Review of an antibody Fv designed against a DNA-binding response regulator

The starting design was an antibody Fv set against a DNA-binding response regulator from the Terrabacteria group, possibly a single domain of that protein. Structures and outcomes here came from computational prediction, and real binding may differ.

Target: MTATLNGEEIALTTREFSILDRLLSYPKQVFSRAQLMDEFWDSADAGNLRAVDVYITKLRQKLADCMDFDIVTVRGIGYKVVPR

Starting design: VH: DVQLQESGPSLVKPSQTLSLTCSVTGDSSAQWYLSWIRKFPGNRLEYMGYVVKVSFTFYNPSLKSRISITRDTSKNQYYLDLNSVTTEDTATYYCANGPGKYWGQGTLVTVSA VL: DIVLTQSPATLSVTPGNSVSLSCRASQSVSNHLHWYQQKSHESPRLLIKFASTLESGIPSRFSGSGSGTDFTLSINSVETEDFGMYFCQQDSNFPYTFGGGTKLEIK

Folding the sequences together gives this model.
């Protein structure tokens, strides 16, 4: 996937990109781990919702220098993107 | 409501860079990301990429080495640069805001020697 | 890339009659399928978002249905202003892709 941050290319896997793109498309909307799993994992891979948390962690690390938005955890519910 | 308008040259020579501007007016609080889309002769549409505010962009892999999408927040303008064009880049170019709710009117760019 | 196949390529209809336009995706796009209208010399206009949600300001004679891979845009009692091109578009996976379009023309 082809993405840049602050003019520099960053490497995102297809799944990392898909999750980020979905959150960016609906700022401030909370997506549960189940919603993200259902949409971006095959039914054969479903069941371990903690895999979503792993991808969010990877995204936060790759976006550490981002000044335009944050990926926010809504405890017990899911994740959202919030504009700064 | 948001209004978008594309501007730039209507004729570009092969191997040159196609450069377009999208000017945005109206309620900027609804502006989250801006997309560039092009329509080829024969009604084929291609999504080129988008930029989120000023720092984060996604590009169609087919255009990765040739495309740049940027924003100047002081002018509320977005820019498309497409390098090393060929006649196959002849198309009508649109900018669009949000998930495709607002579109510019489009500008035809012809790539010809 | 997800390929969207629209059929028919051209659909001729007498105003007042109803039509259905088809869009088939090469893999599931869930409900992330949107419909646009584009008249001659105009930019695309969003009609239906998320397969079935009517965009604000769009006449109620337009409706959408489907999920996964098979989607339909229906126009009940076509009016003369409805003639033009109709495109489906998916944003389930990047790059986003468009169908090849259906031309709706007067019979």
């Amino acid at each position: 996937m082809t993405a840049t941050l602050n003019g520099e290319e960053i490497a995102l896997t297809t799944r990392e990109f898909s999750i980020l793109d979905r959150l960016l498309s609906y700022p401030k909307q909370v997506f549960s781990r189940a919603q993200l799993m259902d949409e971006f994992w095959d039914s054969a891979d479903a069941g371990n919702l903690r895999a979503v948390d792993v991808y969010i962690t990877k995204l936060r690390q790759k976006l550490a220098d981002c000044m335009d938005f944050d990926i926010v955890t809504v405890r017990g519910i899911g994740y959202k993107v919030v504009p700064r | 409501d948001v209004q978008l308008q594309e501007s730039g040259p209507s004729l570009v020579k092969p191997s040159q860079t196609l450069s377009l501007t999208c000017s945005v007016t109206g309620d900027s609080s609804a502006q989250w990301y801006l997309s560039w889309i092009r329509k080829f002769p024969g009604n084929r549409l291609e999504y080129m990429g988008y930029v989120v505010k000023v720092s984060f962009t996604f590009y169609n892999p087919s255009l990765k080495s040739r495309i740049s999408i940027t924003r100047d927040t002081s002018k509320n303008q977005y820019y498309l640069d497409l390098n090393s064009v060929t006649t196959e880049d002849t198309a009508t170019y649109y900018c669009a805001n949000g998930p495709g709710k607002y579109w510019g009117q489009g500008t035809l760019v012809t790539v010809s020697a | 890339d997800i390929v969207l196949t629209q059929s028919p390529a051209t659909l001729s209809v007498t105003p007042g009659n109803s039509v259905s336009l088809s869009c088939r995706a090469s893999q599931s796009v869930s409900n992330h399928l949107h419909w646009y209208q584009q008249k001659s010399h105009e930019s695309p206009r969003l009609l239906i978002k998320f397969a079935s949600t009517l965009e604000s300001g769009i006449p109620s004679r337009f409706s959408g249905s489907g999920s996964g891979t098979d989607f339909t845009l229906s126009i009940n009692s076509v009016e003369t202003e409805d003639f033009g091109m109709y495109f489906c578009q998916q944003d389930s996976n990047f790059p986003y892709t468009f169908g090849g379009g259906t031309k709706l023309e007067i019979k």

Numbering is sequential along each chain, not by an antibody scheme. Binder residues are marked VH or VL, and unmarked residues outside an edit belong to the target.

CDR-H2 ran alongside the target's N-terminal strand, making backbone hydrogen bonds with Thr2, Thr4 and Asn6. VH Trp32, VH Val52 and VH Phe56 covered a hydrophobic patch around Leu24 and Phe69. On the helix bearing Leu24, Phe17 met VH Phe58 and VL Phe94, while Asp21 hydrogen-bonded with VH Tyr50 and VL Tyr96. Each edit was compared with the best design so far, called the template.

Trial 1. VL p.Asn93Gln lengthened a CDR-L3 amide that only grazed Ser18. The modelled interaction was essentially unchanged, and the template stayed. Glutamine found no lasting partner, suggesting that extra reach offered little here.

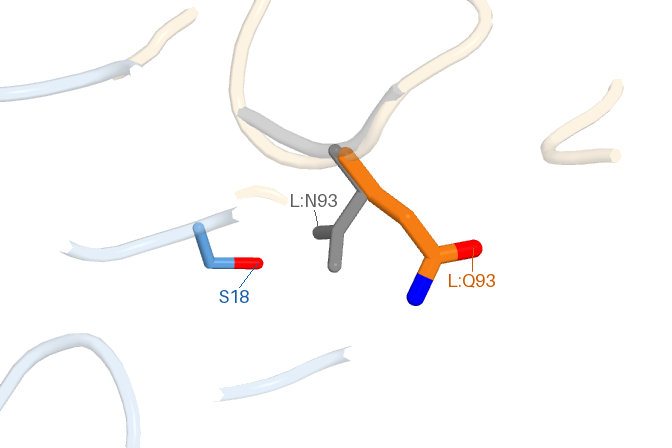
VL p.Asn93Gln near Ser18, with the old side chain gray, the new one orange and target residues blue. These views use one predicted model apiece and draw its polar contacts as dashes; a bond that most other predictions lack is treated as absent in the text.

Trial 2. VL p.Tyr96Arg replaced a CDR-L3 tyrosine that lay against Asp21 and hydrogen-bonded to it. The edit was computed to be favorable and entered the template. Arginine formed a salt bridge with Asp21 and a hydrogen bond to Ser25. VH Tyr33 also gained a bond to Asp21, although VH Phe58 left Leu20 and Asp21. Giving the carboxylate a positive partner probably explained the gain.

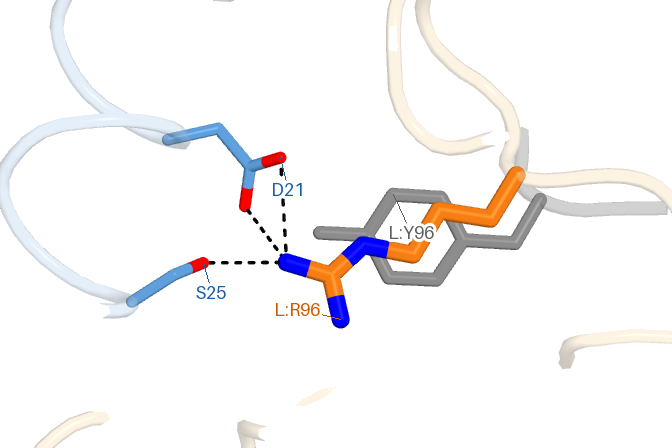
VL p.Tyr96Arg with Asp21 and Ser25.

Trial 3. VH p.Trp32Phe shrank a CDR-H1 ring that contacted Leu24, Pro27, Phe69, Val81 and Pro83 and hydrogen-bonded to the Leu24 backbone. The computed effect was neutral, so tryptophan remained. Phenylalanine lost the hydrogen bond but covered the same residues, implying that nonpolar coverage mattered more.

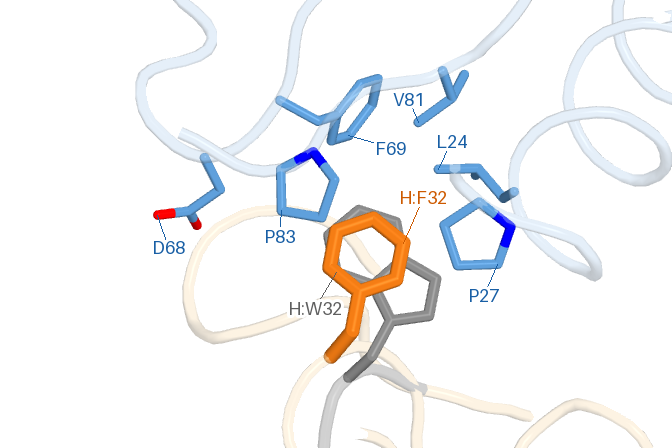
VH p.Trp32Phe among Leu24, Pro27, Phe69, Val81 and Pro83.

Trial 4. VH p.Phe58Glu put an acid in place of a CDR-H2 ring resting on Thr2, Ala3 and Phe17. The modelled interaction got weaker, and the edit was dropped. Glutamate still touched Ala3 and Phe17 but sat close to Asp21. Charge repulsion and the loss of aromatic packing were both plausible causes.

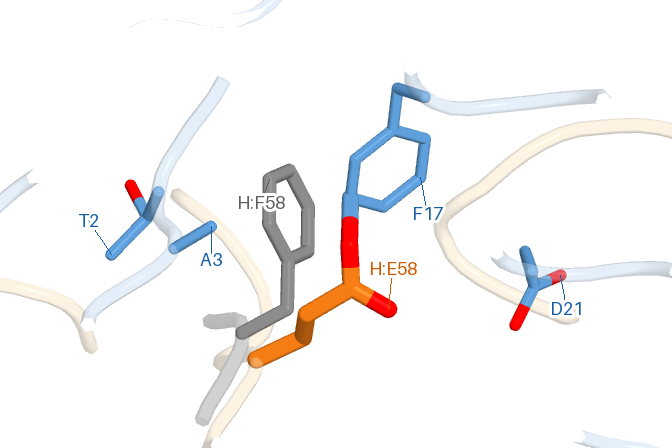
VH p.Phe58Glu with Thr2, Ala3, Phe17 and Asp21.

Trial 5. VH p.Lys53Gln removed the charge from a CDR-H2 residue lying against Asp68. This made no appreciable difference to the prediction, and lysine stayed. Glutamine leaned on Asp68 in the same way. The lysine had formed no salt bridge there, so its charge had probably contributed little.

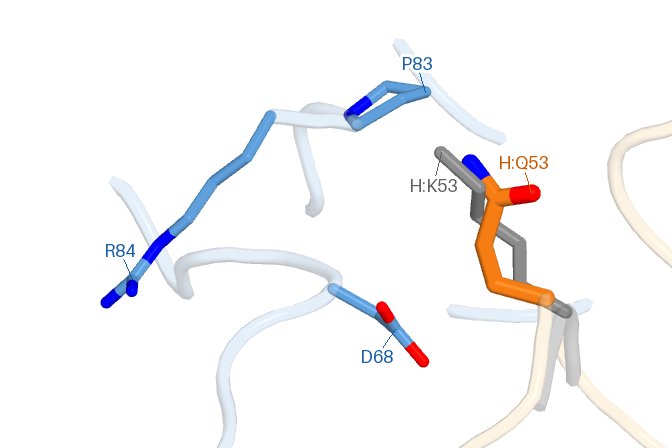
VH p.Lys53Gln near Asp68, Pro83 and Arg84.

Trial 6. VH p.Ser55Tyr enlarged a CDR-H2 serine that bonded to Asn6 and Asp68 through its backbone, and to Asp68 through its hydroxyl. The variant was computed to be level with the template and was not kept. Tyrosine preserved the backbone bonds and traded the side-chain bond for packing on Asn6, Met67 and Asp68, apparently an even exchange.

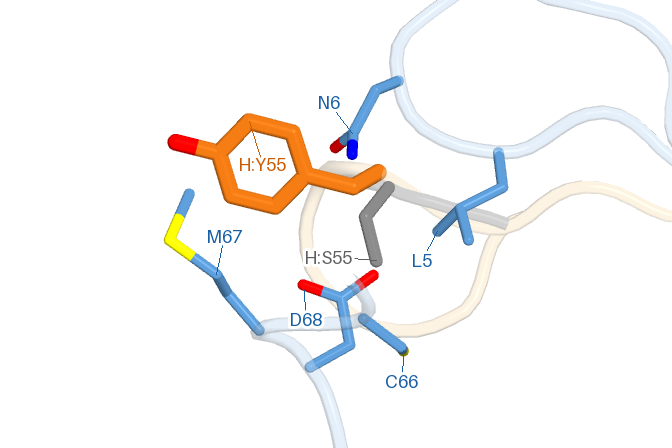
VH p.Ser55Tyr beside Asn6, Met67 and Asp68.

Trial 7. VH p.Phe56Tyr added a hydroxyl to the CDR-H2 ring nestled among Ala3, Ile10, Leu20, Leu24 and Leu63. The edit was computed to be unfavorable, and phenylalanine was retained. Tyrosine kept Ile10 and Leu63 but shifted from the others toward Leu5, Cys66 and Phe69. Its hydroxyl found no hydrogen-bond partner on the target, so this greasy pocket probably accommodated a polar group poorly.

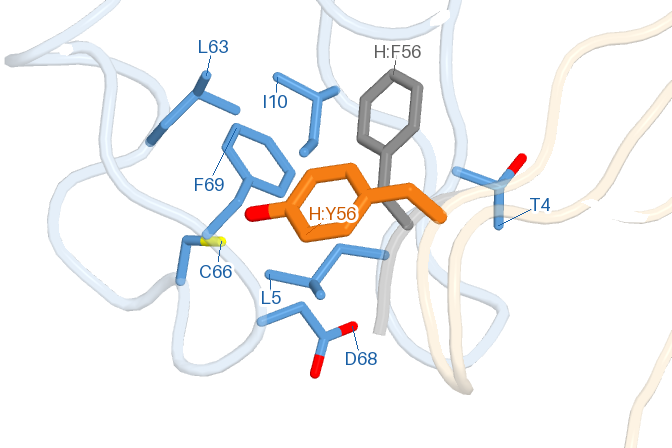
VH p.Phe56Tyr with Leu5, Ile10, Leu63, Cys66 and Phe69.

Trial 8. VH p.Pro99Tyr introduced an aromatic ring in CDR-H3, where proline just brushed Ser25. The modelled interaction held steady, as did the template. Tyrosine spread over Ser25, Tyr26 and Pro27, but the VH Tyr33 bond to Asp21 and a salt bridge between VL Asp91 and Arg22 disappeared. These losses may have offset the added surface.

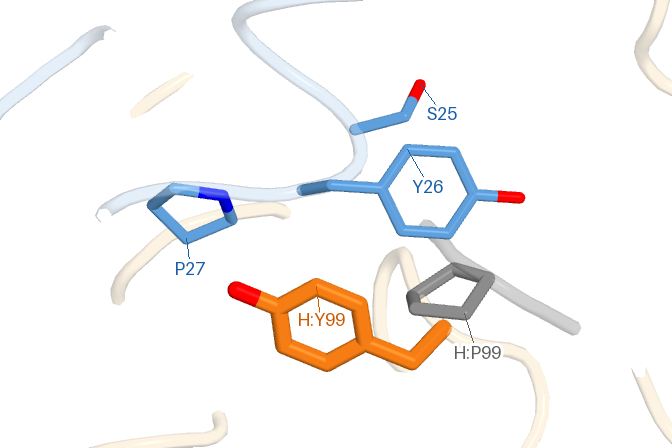
VH p.Pro99Tyr beside Ser25, Tyr26 and Pro27.

Trial 9. VH p.Phe56Arg placed a charge at the position enclosed by Ala3, Ile10, Leu20, Leu24 and Leu63. The modelled interaction got much weaker, and the edit was discarded. The variant could not be placed reliably on the target, leaving no contacts to interpret. Burying a guanidinium among these residues would probably cost more than burying the tyrosine hydroxyl.

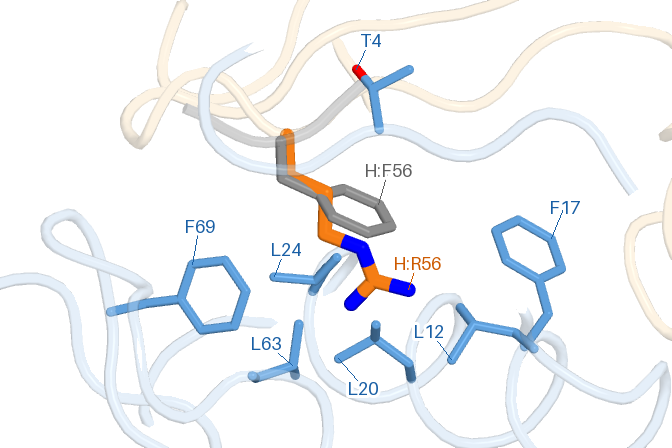
VH p.Phe56Arg laid onto the template's pose, with Phe17, Leu20, Leu24, Leu63 and Phe69.

Trial 10. VH p.Tyr50Arg replaced a CDR-H2 tyrosine that contacted Phe17 and Asp21 and hydrogen-bonded to the latter. The result was computed to be unfavorable, so tyrosine stayed. Arginine did form a salt bridge with Asp21, but it lost Phe17, and the VL Asp91 bridge to Arg22 also went. With VL Arg96 already serving Asp21, another positive charge may have crowded the site.

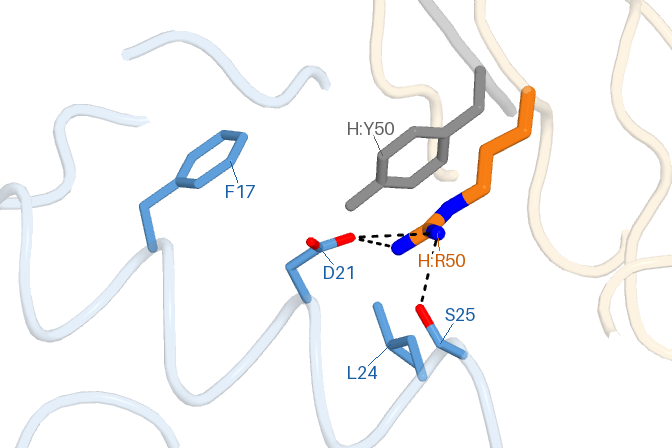
VH p.Tyr50Arg with Phe17, Asp21, Leu24 and Ser25.

Trial 11. VH p.Tyr59Thr shortened a CDR-H2 residue that held Thr2 through its backbone. No real change was computed, and the template stood. Threonine kept the backbone-to-backbone bond, suggesting that the ring was dispensable.

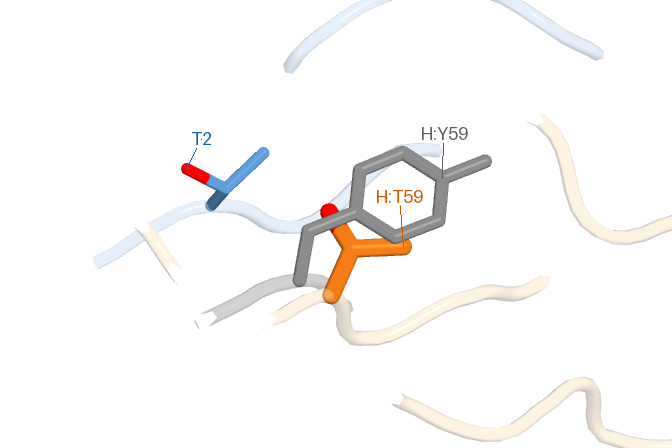
VH p.Tyr59Thr opposite Thr2.

Trial 12. VH p.Tyr59Lys put a long, basic side chain at the same position paired with Thr2. The modelled interaction was neither stronger nor weaker, and the edit was left out. Lysine maintained the pairing and lay against Thr2, but its charge found no partner on the target.

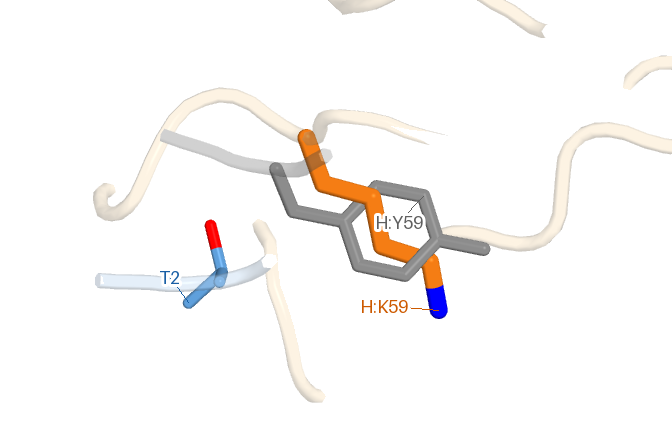
VH p.Tyr59Lys opposite Thr2.

Trial 13. VL p.His32Glu replaced a CDR-L1 histidine that touched and hydrogen-bonded to Arg22 and Glu39. The computed outcome matched the template, which kept histidine. Glutamate made a salt bridge with Arg22 while pressing against Glu39, so attraction and repulsion may have cancelled.

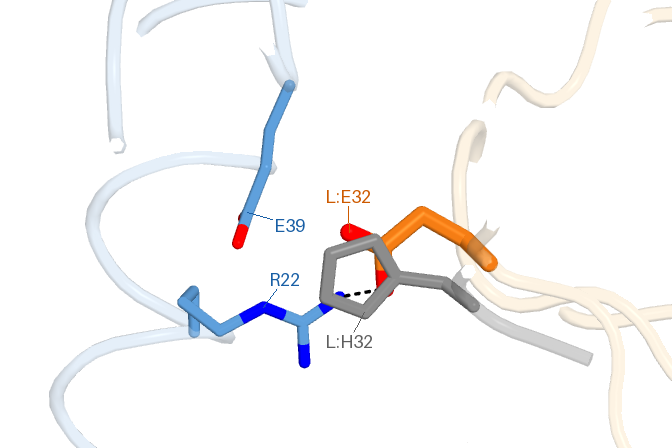
VL p.His32Glu with Arg22 and Glu39.

Trial 14. VH p.Tyr59Leu offered an aliphatic side chain where the tyrosine backbone bonded to Thr2. The edit was computed to be neutral and was not adopted. Leucine kept the backbone pairing and touched Thr2. Together with threonine and lysine, it indicated that this position worked mainly through its main chain.

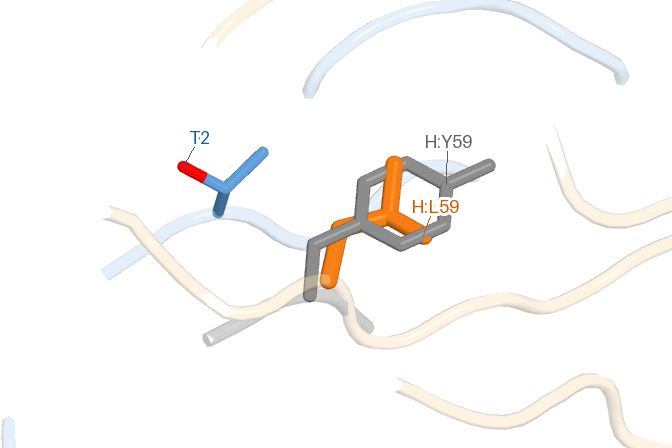
VH p.Tyr59Leu opposite Thr2.

Trial 15. VL p.Asn93Tyr exchanged the asparagine, which in the current template hydrogen-bonded to Ser18, for a ring. The modelled interaction stayed about the same, and asparagine remained. Like glutamine earlier, tyrosine made no persistent contact, so the Ser18 bond appeared expendable.

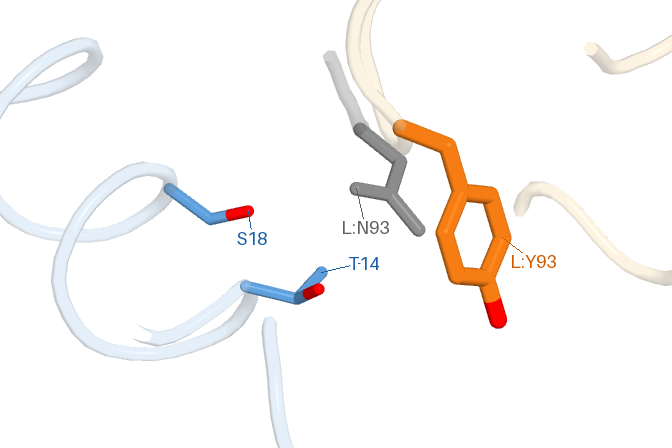
VL p.Asn93Tyr near Thr14 and Ser18.

Trial 16. VH p.Val52Glu made an acid of the CDR-H2 valine seated on Leu24 and Phe69. This was computed to be strongly unfavorable and was not carried forward. No dependable binding arrangement emerged. A carboxylate would probably have been stripped of water against this nonpolar surface, and nearby Asp68 may have repelled it.

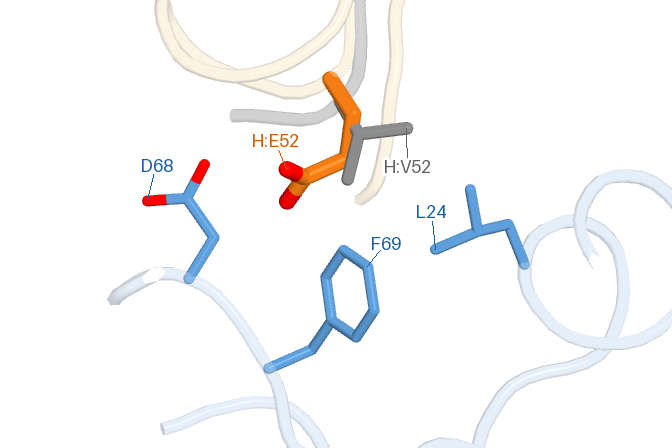
VH p.Val52Glu with Leu24, Asp68 and Phe69.

Trial 17. VH p.Tyr50Leu removed the ring that met Phe17 and the hydroxyl that bonded to Asp21. The prediction hardly moved, and the template was unchanged. Leucine only skimmed Phe17. Since losing the tyrosine's contacts was tolerated, the earlier penalty for arginine more likely came from its charge or length.

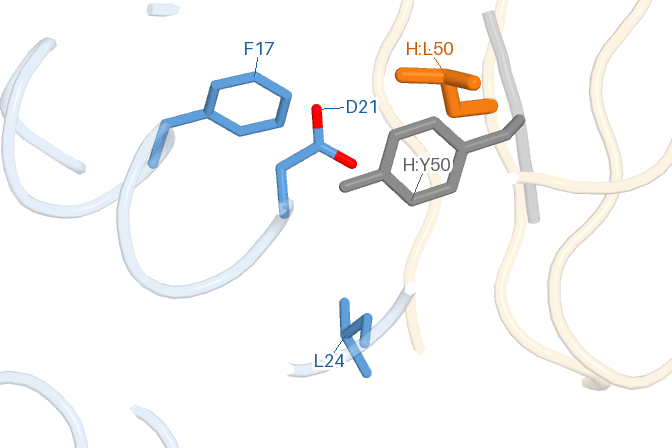
VH p.Tyr50Leu with Phe17, Asp21 and Leu24.

Trial 18. VL p.Ser92Leu enlarged a CDR-L3 serine in marginal contact with Ser18, Arg22, Glu39 and Phe40. The modelled interaction got much stronger, and the variant became the template. Leucine packed against Phe40, and its backbone hydrogen-bonded to Ser18. Elsewhere, VH Tyr33 settled against Asp21 and Ser25 and VH Pro99 against Tyr26, while a few CDR-H2 contacts lapsed. Filling loosely occupied space beside Phe40 with a hydrophobic group was the likeliest reason for the gain.

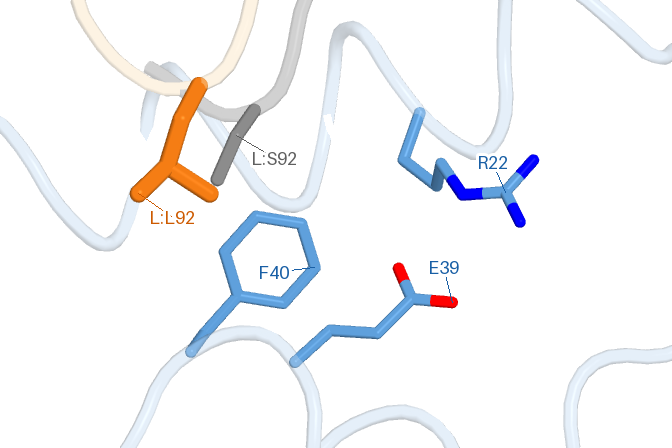
VL p.Ser92Leu with Arg22, Glu39 and Phe40.

The best design overall carried VL p.Ser92Leu + p.Tyr96Arg, with VH unchanged. Its modelled interaction was much stronger than that of the starting design, and its interface was predicted with confidence.

Final design: VH: DVQLQESGPSLVKPSQTLSLTCSVTGDSSAQWYLSWIRKFPGNRLEYMGYVVKVSFTFYNPSLKSRISITRDTSKNQYYLDLNSVTTEDTATYYCANGPGKYWGQGTLVTVSA VL: DIVLTQSPATLSVTPGNSVSLSCRASQSVSNHLHWYQQKSHESPRLLIKFASTLESGIPSRFSGSGSGTDFTLSINSVETEDFGMYFCQQDLNFPRTFGGGTKLEIK

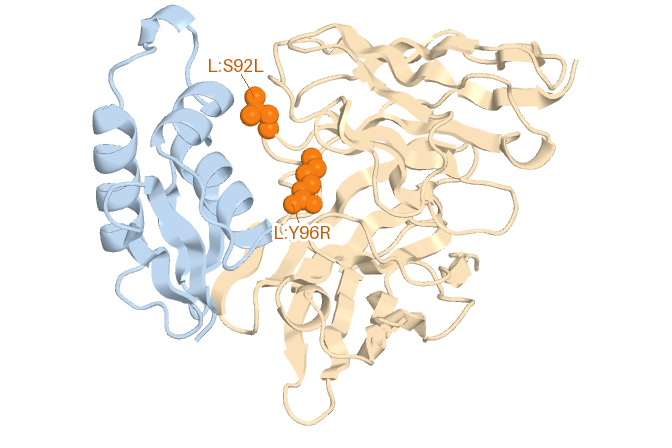
The final complex, with the target pale blue, the binder pale orange and the side chains that differ from the start as orange spheres.

Against this target, the predictions favored nonpolar cover for the patch around Leu20, Leu24, Leu63 and Phe69: phenylalanine at VH 56, valine at VH 52 and either tryptophan or phenylalanine at VH 32. They also favored phenylalanine over an acid at VH 58 beside Phe17. On VL, they favored arginine at 96 to pair with Asp21 and leucine at 92 to meet Phe40.

CDR-H2 backbone pairing with the N-terminal strand persisted through side-chain changes at VH 55 and VH 59. Those positions, along with VH 53, VH 99, VL 32 and VL 93, tolerated the replacements tried without a computed gain. The predictions argued against a hydroxyl or positive charge at VH 56, an acid at VH 52 or VH 58, and a further arginine directed at Asp21 from VH 50.